# Fitting a minibinder to MazF

A tryptophan on a strand of MazF, an endoribonuclease from Bacilli, sits among the nonpolar side chains that a helical, 74-residue minibinder covers. Every structure and binding change described here is a computational prediction, not an observation.

Target sequence: MVKQFDIITVDLNPSRGREKNKYRPCLIISNDLMNKNTPLSWIFPITNRPKKFPSDIILKTNNKNVEGIIDTVQIRALDLTVRNAKVIDTLHDSLKATVLKTIEAHTEMV

Starting binder: DIYKNWKKMSDDEILELRGEELEEEFKEEGDSEKSIDALKKLFDPNSPIYKEIRKELLKFARLYFASKRLRFLR

The binder's fourth helix runs across that tryptophan, MazF W42, while its second and third helices cover MazF L40, A77 and D79. Substitutions are always in the binder. Each candidate is made from and compared with the current lead, initially the starting design.

## The hydrophobic patch around MazF F44 and I75

The first candidate is E25→Y + L63→N. Binder E25 forms a salt bridge with MazF R76, and L63 rests against MazF F44, I75, I103 and T107. Predicted binding is greatly reduced, and no reliable complex emerges. Losing a charge pair and putting an amide in a nonpolar patch could each be responsible.

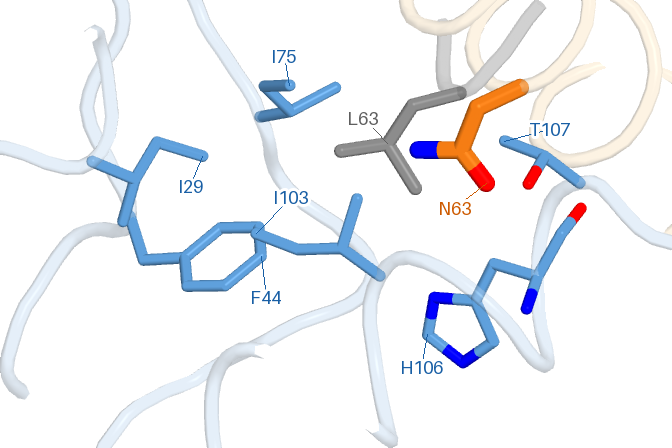
L63→N near MazF F44, I75 and I103, with the old side chain gray, the new one orange and target residues blue. Each close-up shows one of several predicted models, with close polar atoms joined by dashes; the text counts only contacts that most of the models share.

L22→E + L63→E replaces the same leucine and another that touches MazF A77. Predicted affinity falls steeply, again without a dependable pose. Carboxylates are costly to bury, which may apply at either position.

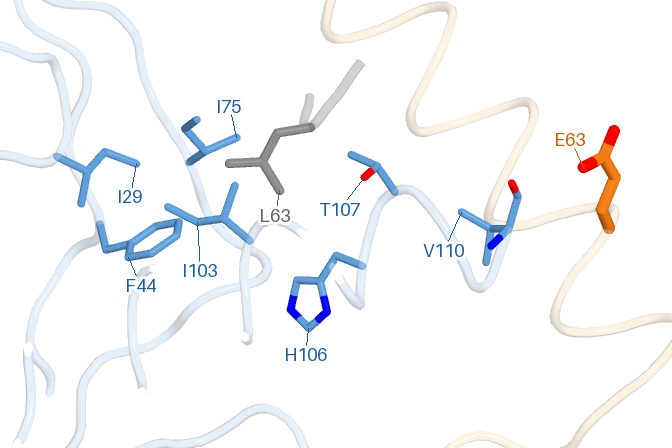
L63→E, overlaid on the lead's pose, with MazF F44, I75 and I103.

Next comes L22→T + I53→M + L70→W + R71→S. In the lead, L22 meets MazF A77, I53 meets MazF L33 and M34, and L70 meets MazF V73, H106 and V110. Binder R71 hydrogen-bonds to MazF Q74 and the V73 backbone. Predicted binding is sharply reduced. The binder's placement becomes uncertain, so no contact can be singled out as the cause.

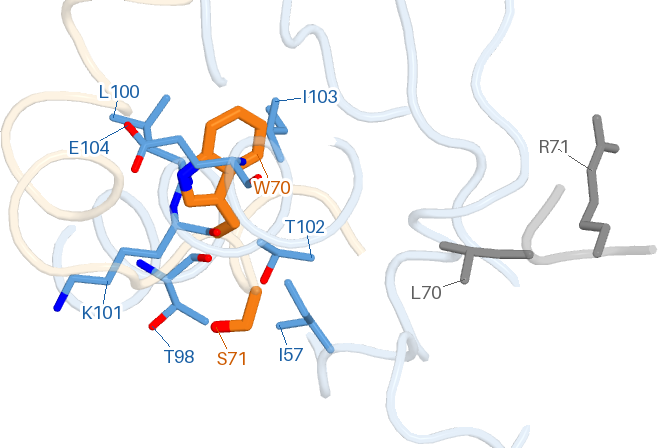
L70→W and R71→S, overlaid on the lead's pose, with MazF I57, L100 and I103.

## The polar edges and nearby residues

E25→D + S35→G shortens the binder's partner for MazF R76 and removes a hydroxyl that hydrogen-bonds to MazF D79. Predicted affinity falls. D25 finds no stable partner and G35 only grazes MazF D79, so both polar links are gone, though their separate costs are unknown.

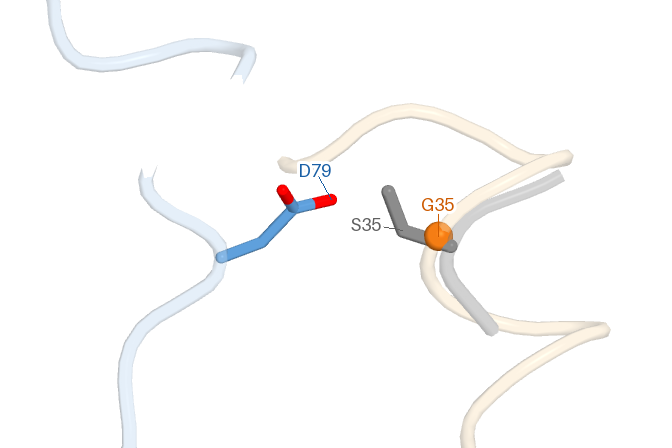
S35→G beside MazF D79.

E56→L changes a glutamate that hydrogen-bonds to MazF N31 and lies against MazF M34. Predicted binding is reduced. The leucine touches MazF N31 and L33 but cannot supply the hydrogen bond. Although salt bridges appear elsewhere, they do not make up the loss, suggesting that this position needs a polar group.

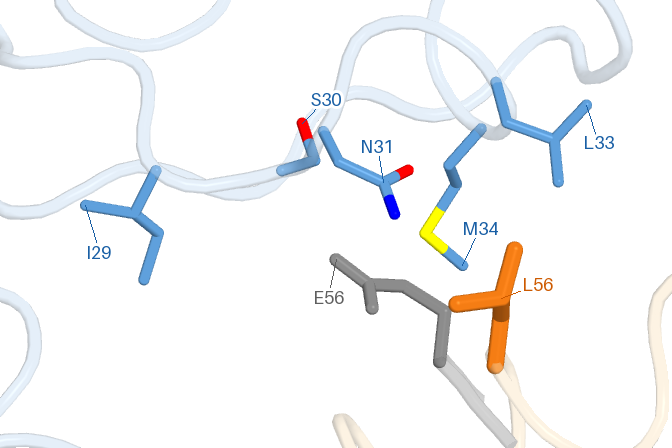
E56→L with MazF N31, L33 and M34.

I53→A trims the side chain lying on MazF L33 and M34. Predicted binding is essentially unchanged, and the starting design remains the current lead. Alanine scarcely reaches either residue, so this packing probably contributes little.

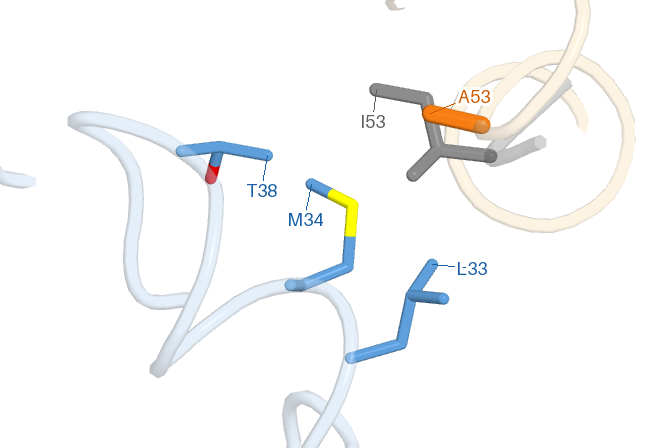
I53→A with MazF L33, M34 and T38.

In E29→Y + D31→Y + L42→D + L63→M, the first two substitutions affect a backbone hydrogen bond to MazF S15 and a salt bridge with MazF R83. The others replace leucines, one on MazF T38 and L40 and one in the F44 patch. Predicted affinity falls a long way, leaving no trustworthy pose. A charge beside MazF L40 is one plausible cause among several.

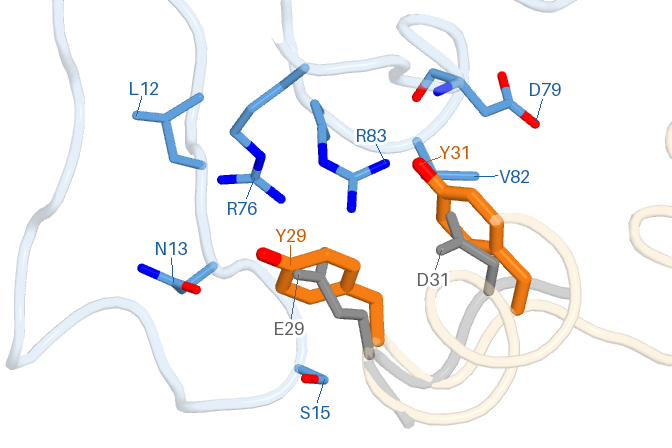
D31→Y and E29→Y, overlaid on the lead's pose, with MazF S15, R76, D79 and R83.

## Along the fourth helix to MazF's C-terminus

K7→F + E56→D + L63→F + R74→W spans much of the interface. Binder K7 hydrogen-bonds to the backbone of MazF T107, E108 and V110, E56 bonds to MazF N31, L63 fills the F44 patch, and R74 leans on MazF F53. Predicted binding is greatly reduced, and the complex cannot be modelled with confidence. Phenylalanine cannot reproduce lysine's hydrogen bonds, and the added rings may crowd the surface.

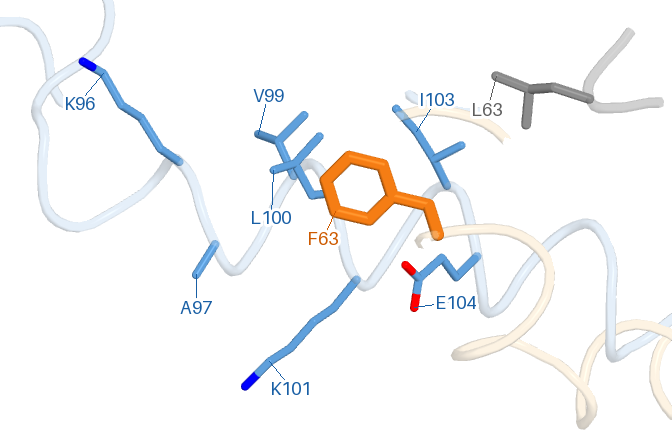
L63→F, overlaid on the lead's pose, with MazF L100, I103 and E104.

L70→I rearranges the side chain touching MazF V73, H106 and V110. Predicted binding is improved, and this candidate becomes the current lead. Isoleucine keeps the V73 and H106 contacts, while elsewhere binder F26 reaches MazF A77, L42 reaches MazF W42, and K59 reaches MazF I103. Branching closer to the backbone may let the binder settle more closely overall.

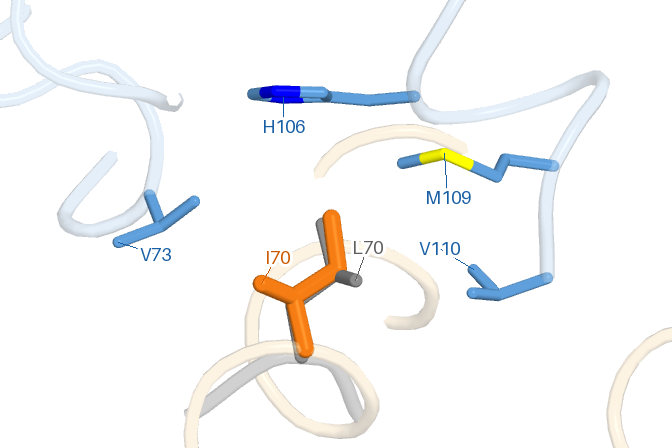
L70→I with MazF V73, H106, M109 and V110.

## The surface around MazF L40 and W42

F26→Y + F60→M alters two rings, F26 on MazF L40 and A77, and F60 on MazF I29, S30, W42 and I75. Predicted affinity falls sharply. Y26 hydrogen-bonds to the backbone of MazF P39 and D79 but gives up its nonpolar partners, and M60 retains only MazF W42. Either loss of packing could matter.

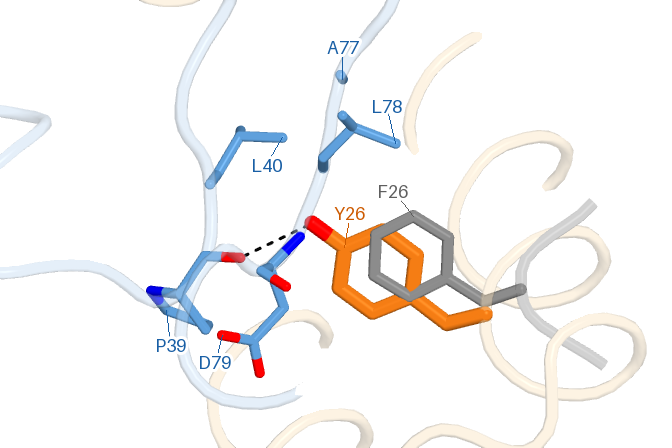
F26→Y with MazF P39, L40, A77 and D79.

S35→G + L63→F removes the serine bonded to MazF D79 and enlarges the leucine among MazF F44, I75, I103, H106 and T107. The result is a large fall in predicted affinity. G35 loses the hydrogen bond, while F63 adds MazF T72 and T102 and leaves T107. Touching more residues need not mean fitting well, although the glycine may share the blame.

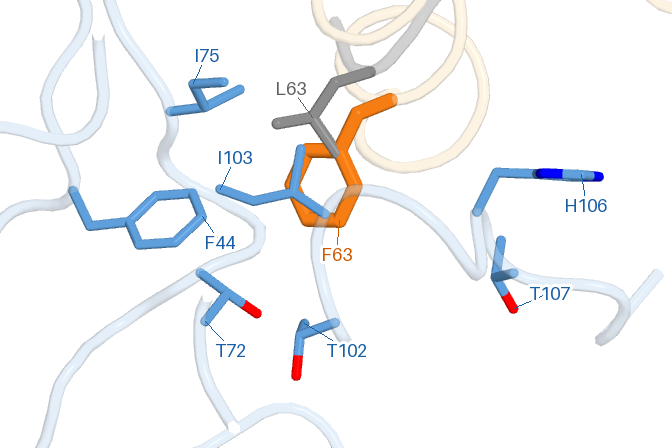
L63→F with MazF F44, T72, I75, I103 and H106.

E52→L + F60→M pairs a change to a glutamate that only brushes MazF L33 with replacement of the ring on MazF W42. Predicted affinity rises, and both substitutions enter the current lead. L52 lies against MazF N37, and M60 contacts MazF I29, M34 and W42. Flexible methionine can apparently suit this surface, which points toward Y26 as the earlier problem. Neither substitution can claim the gain alone.

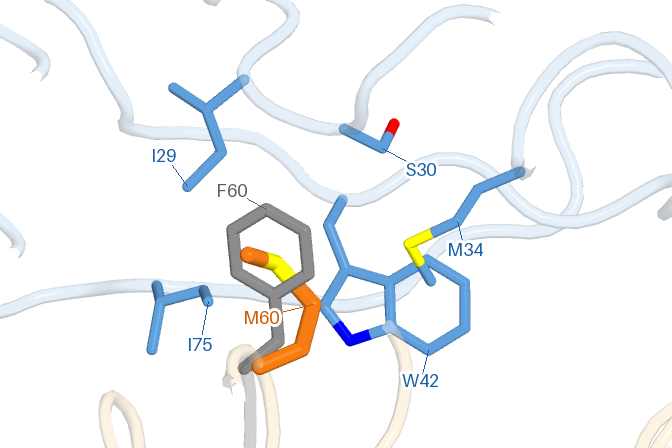
F60→M with MazF I29, M34 and W42.

F26→Y + E56→D adds a hydroxyl to the ring on MazF L40 and A77 and shortens the acid bonded to MazF N31. Predicted binding is heavily reduced. D56 keeps its hydrogen bond, but Y26 again trades nonpolar packing for a bond to the MazF D79 backbone, and binder L39 and L42 lose contact with MazF L40 and W42, respectively. Satisfying the hydroxyl may disturb the whole cluster.

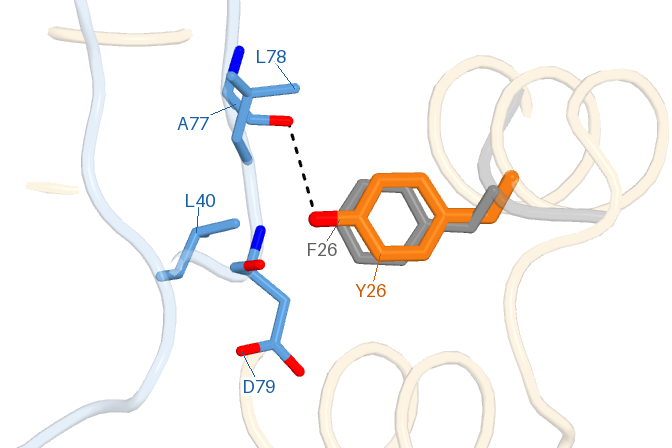
F26→Y with MazF L40, A77, L78 and D79.

## The flanks of the site

The next candidate is D31→E + S32→P + I49→V + E56→D. Binder D31 pairs with MazF R83, S32 has no lasting contact, I49 touches MazF N37, and E56 bonds to MazF N31. Predicted binding is improved, so the current lead takes all four. E31, V49 and D56 keep those partners, and P32 settles on MazF V82. Binder E29 now forms salt bridges with MazF R76 and R83, while E25 releases R76. Proline may steady the loop near these charges, but the credit is shared. Aspartate at 56 is evidently tolerated here.

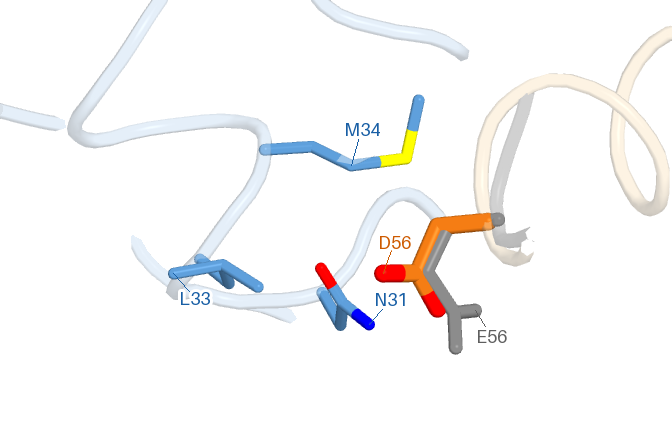
E56→D with MazF N31, L33 and M34.

R62→K + R74→Y replaces one arginine that skims MazF T107 and another that lies on MazF F53 and hydrogen-bonds to S55. Predicted affinity falls. K62 remains peripheral, and Y74 spreads over MazF F53, P54 and S55 without the hydrogen bond. Binder R71 also loses its bond to the MazF V73 backbone, so the added packing may not repay the lost polar links.

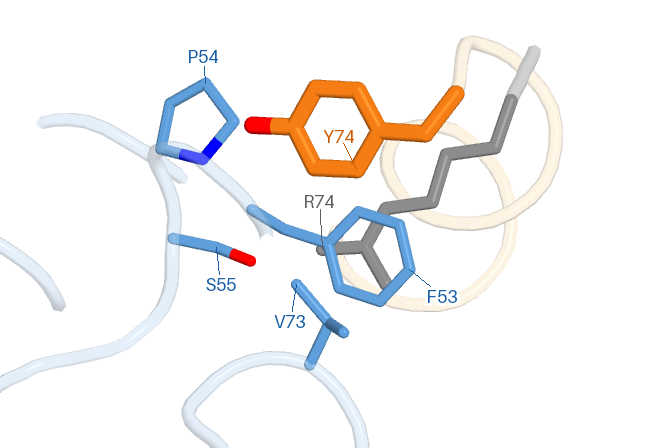
R74→Y with MazF F53, P54, S55 and V73.

L39→W + L52→D replaces leucines resting on MazF L40 and on MazF L33 and N37, respectively. Predicted binding is greatly reduced, with no credible pose. Tryptophan may be too bulky, and aspartate gives up a nonpolar surface, but the two effects cannot be separated.

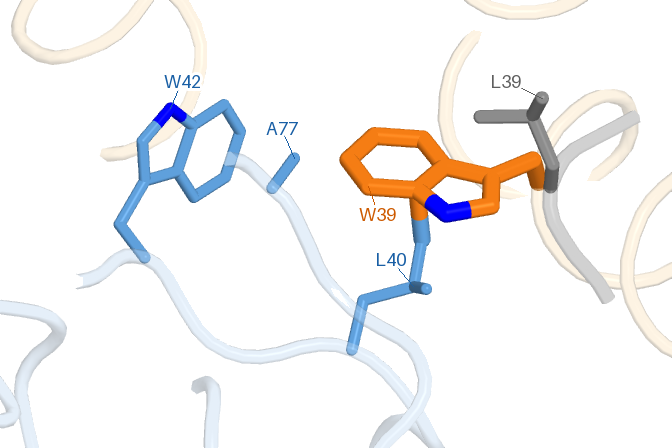
L39→W with MazF L40, W42 and A77.

## What MazF asks of a binder

The best design carries D31→E + S32→P + I49→V + E52→L + E56→D + F60→M + L70→I. Its interface is confidently modelled, and its predicted binding is greatly improved over the start.

Final binder: DIYKNWKKMSDDEILELRGEELEEEFKEEGEPEKSIDALKKLFDPNSPVYKLIRKDLLKMARLYFASKRIRFLR

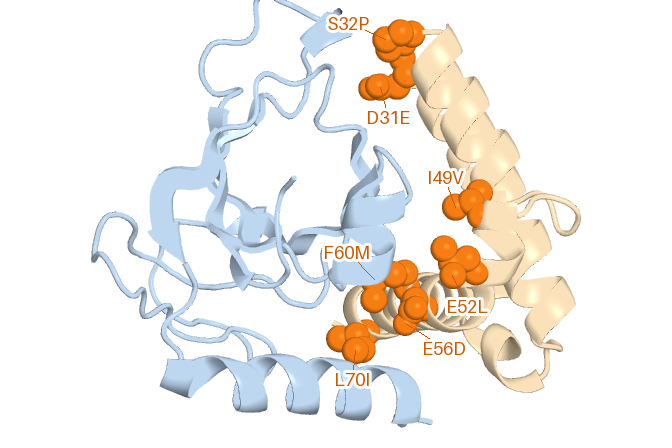
The final complex, with MazF pale blue, the binder pale orange and side chains that differ from the start as orange spheres.

The predictions favor a nonpolar center with moderately sized side chains. Binder F26, L39 and L42 cover MazF L40, L57 and M60 cover MazF W42, and I70 meets MazF V73 and H106. Leucine is the safest choice at binder position 63, against MazF F44, I75 and I103. Every candidate replacing it fares much worse, though each also carries other substitutions. Binder L52 suits MazF L33 and N37, while position 53 tolerates a small residue.

Around that center, the predictions favor specific polar partners: an acid at binder position 56 for MazF N31, serine at 35 for MazF D79, and acids at 29 and 31 facing MazF R76 and R83. Binder K7, R71 and R74 supply hydrogen bonds to MazF's C-terminal backbone, V73 backbone and S55, respectively. The changes to avoid appear to be tyrosine at binder position 26, charges or larger rings in place of the contacting leucines, and trading the hydrogen bonds at 56 or 74 for extra packing.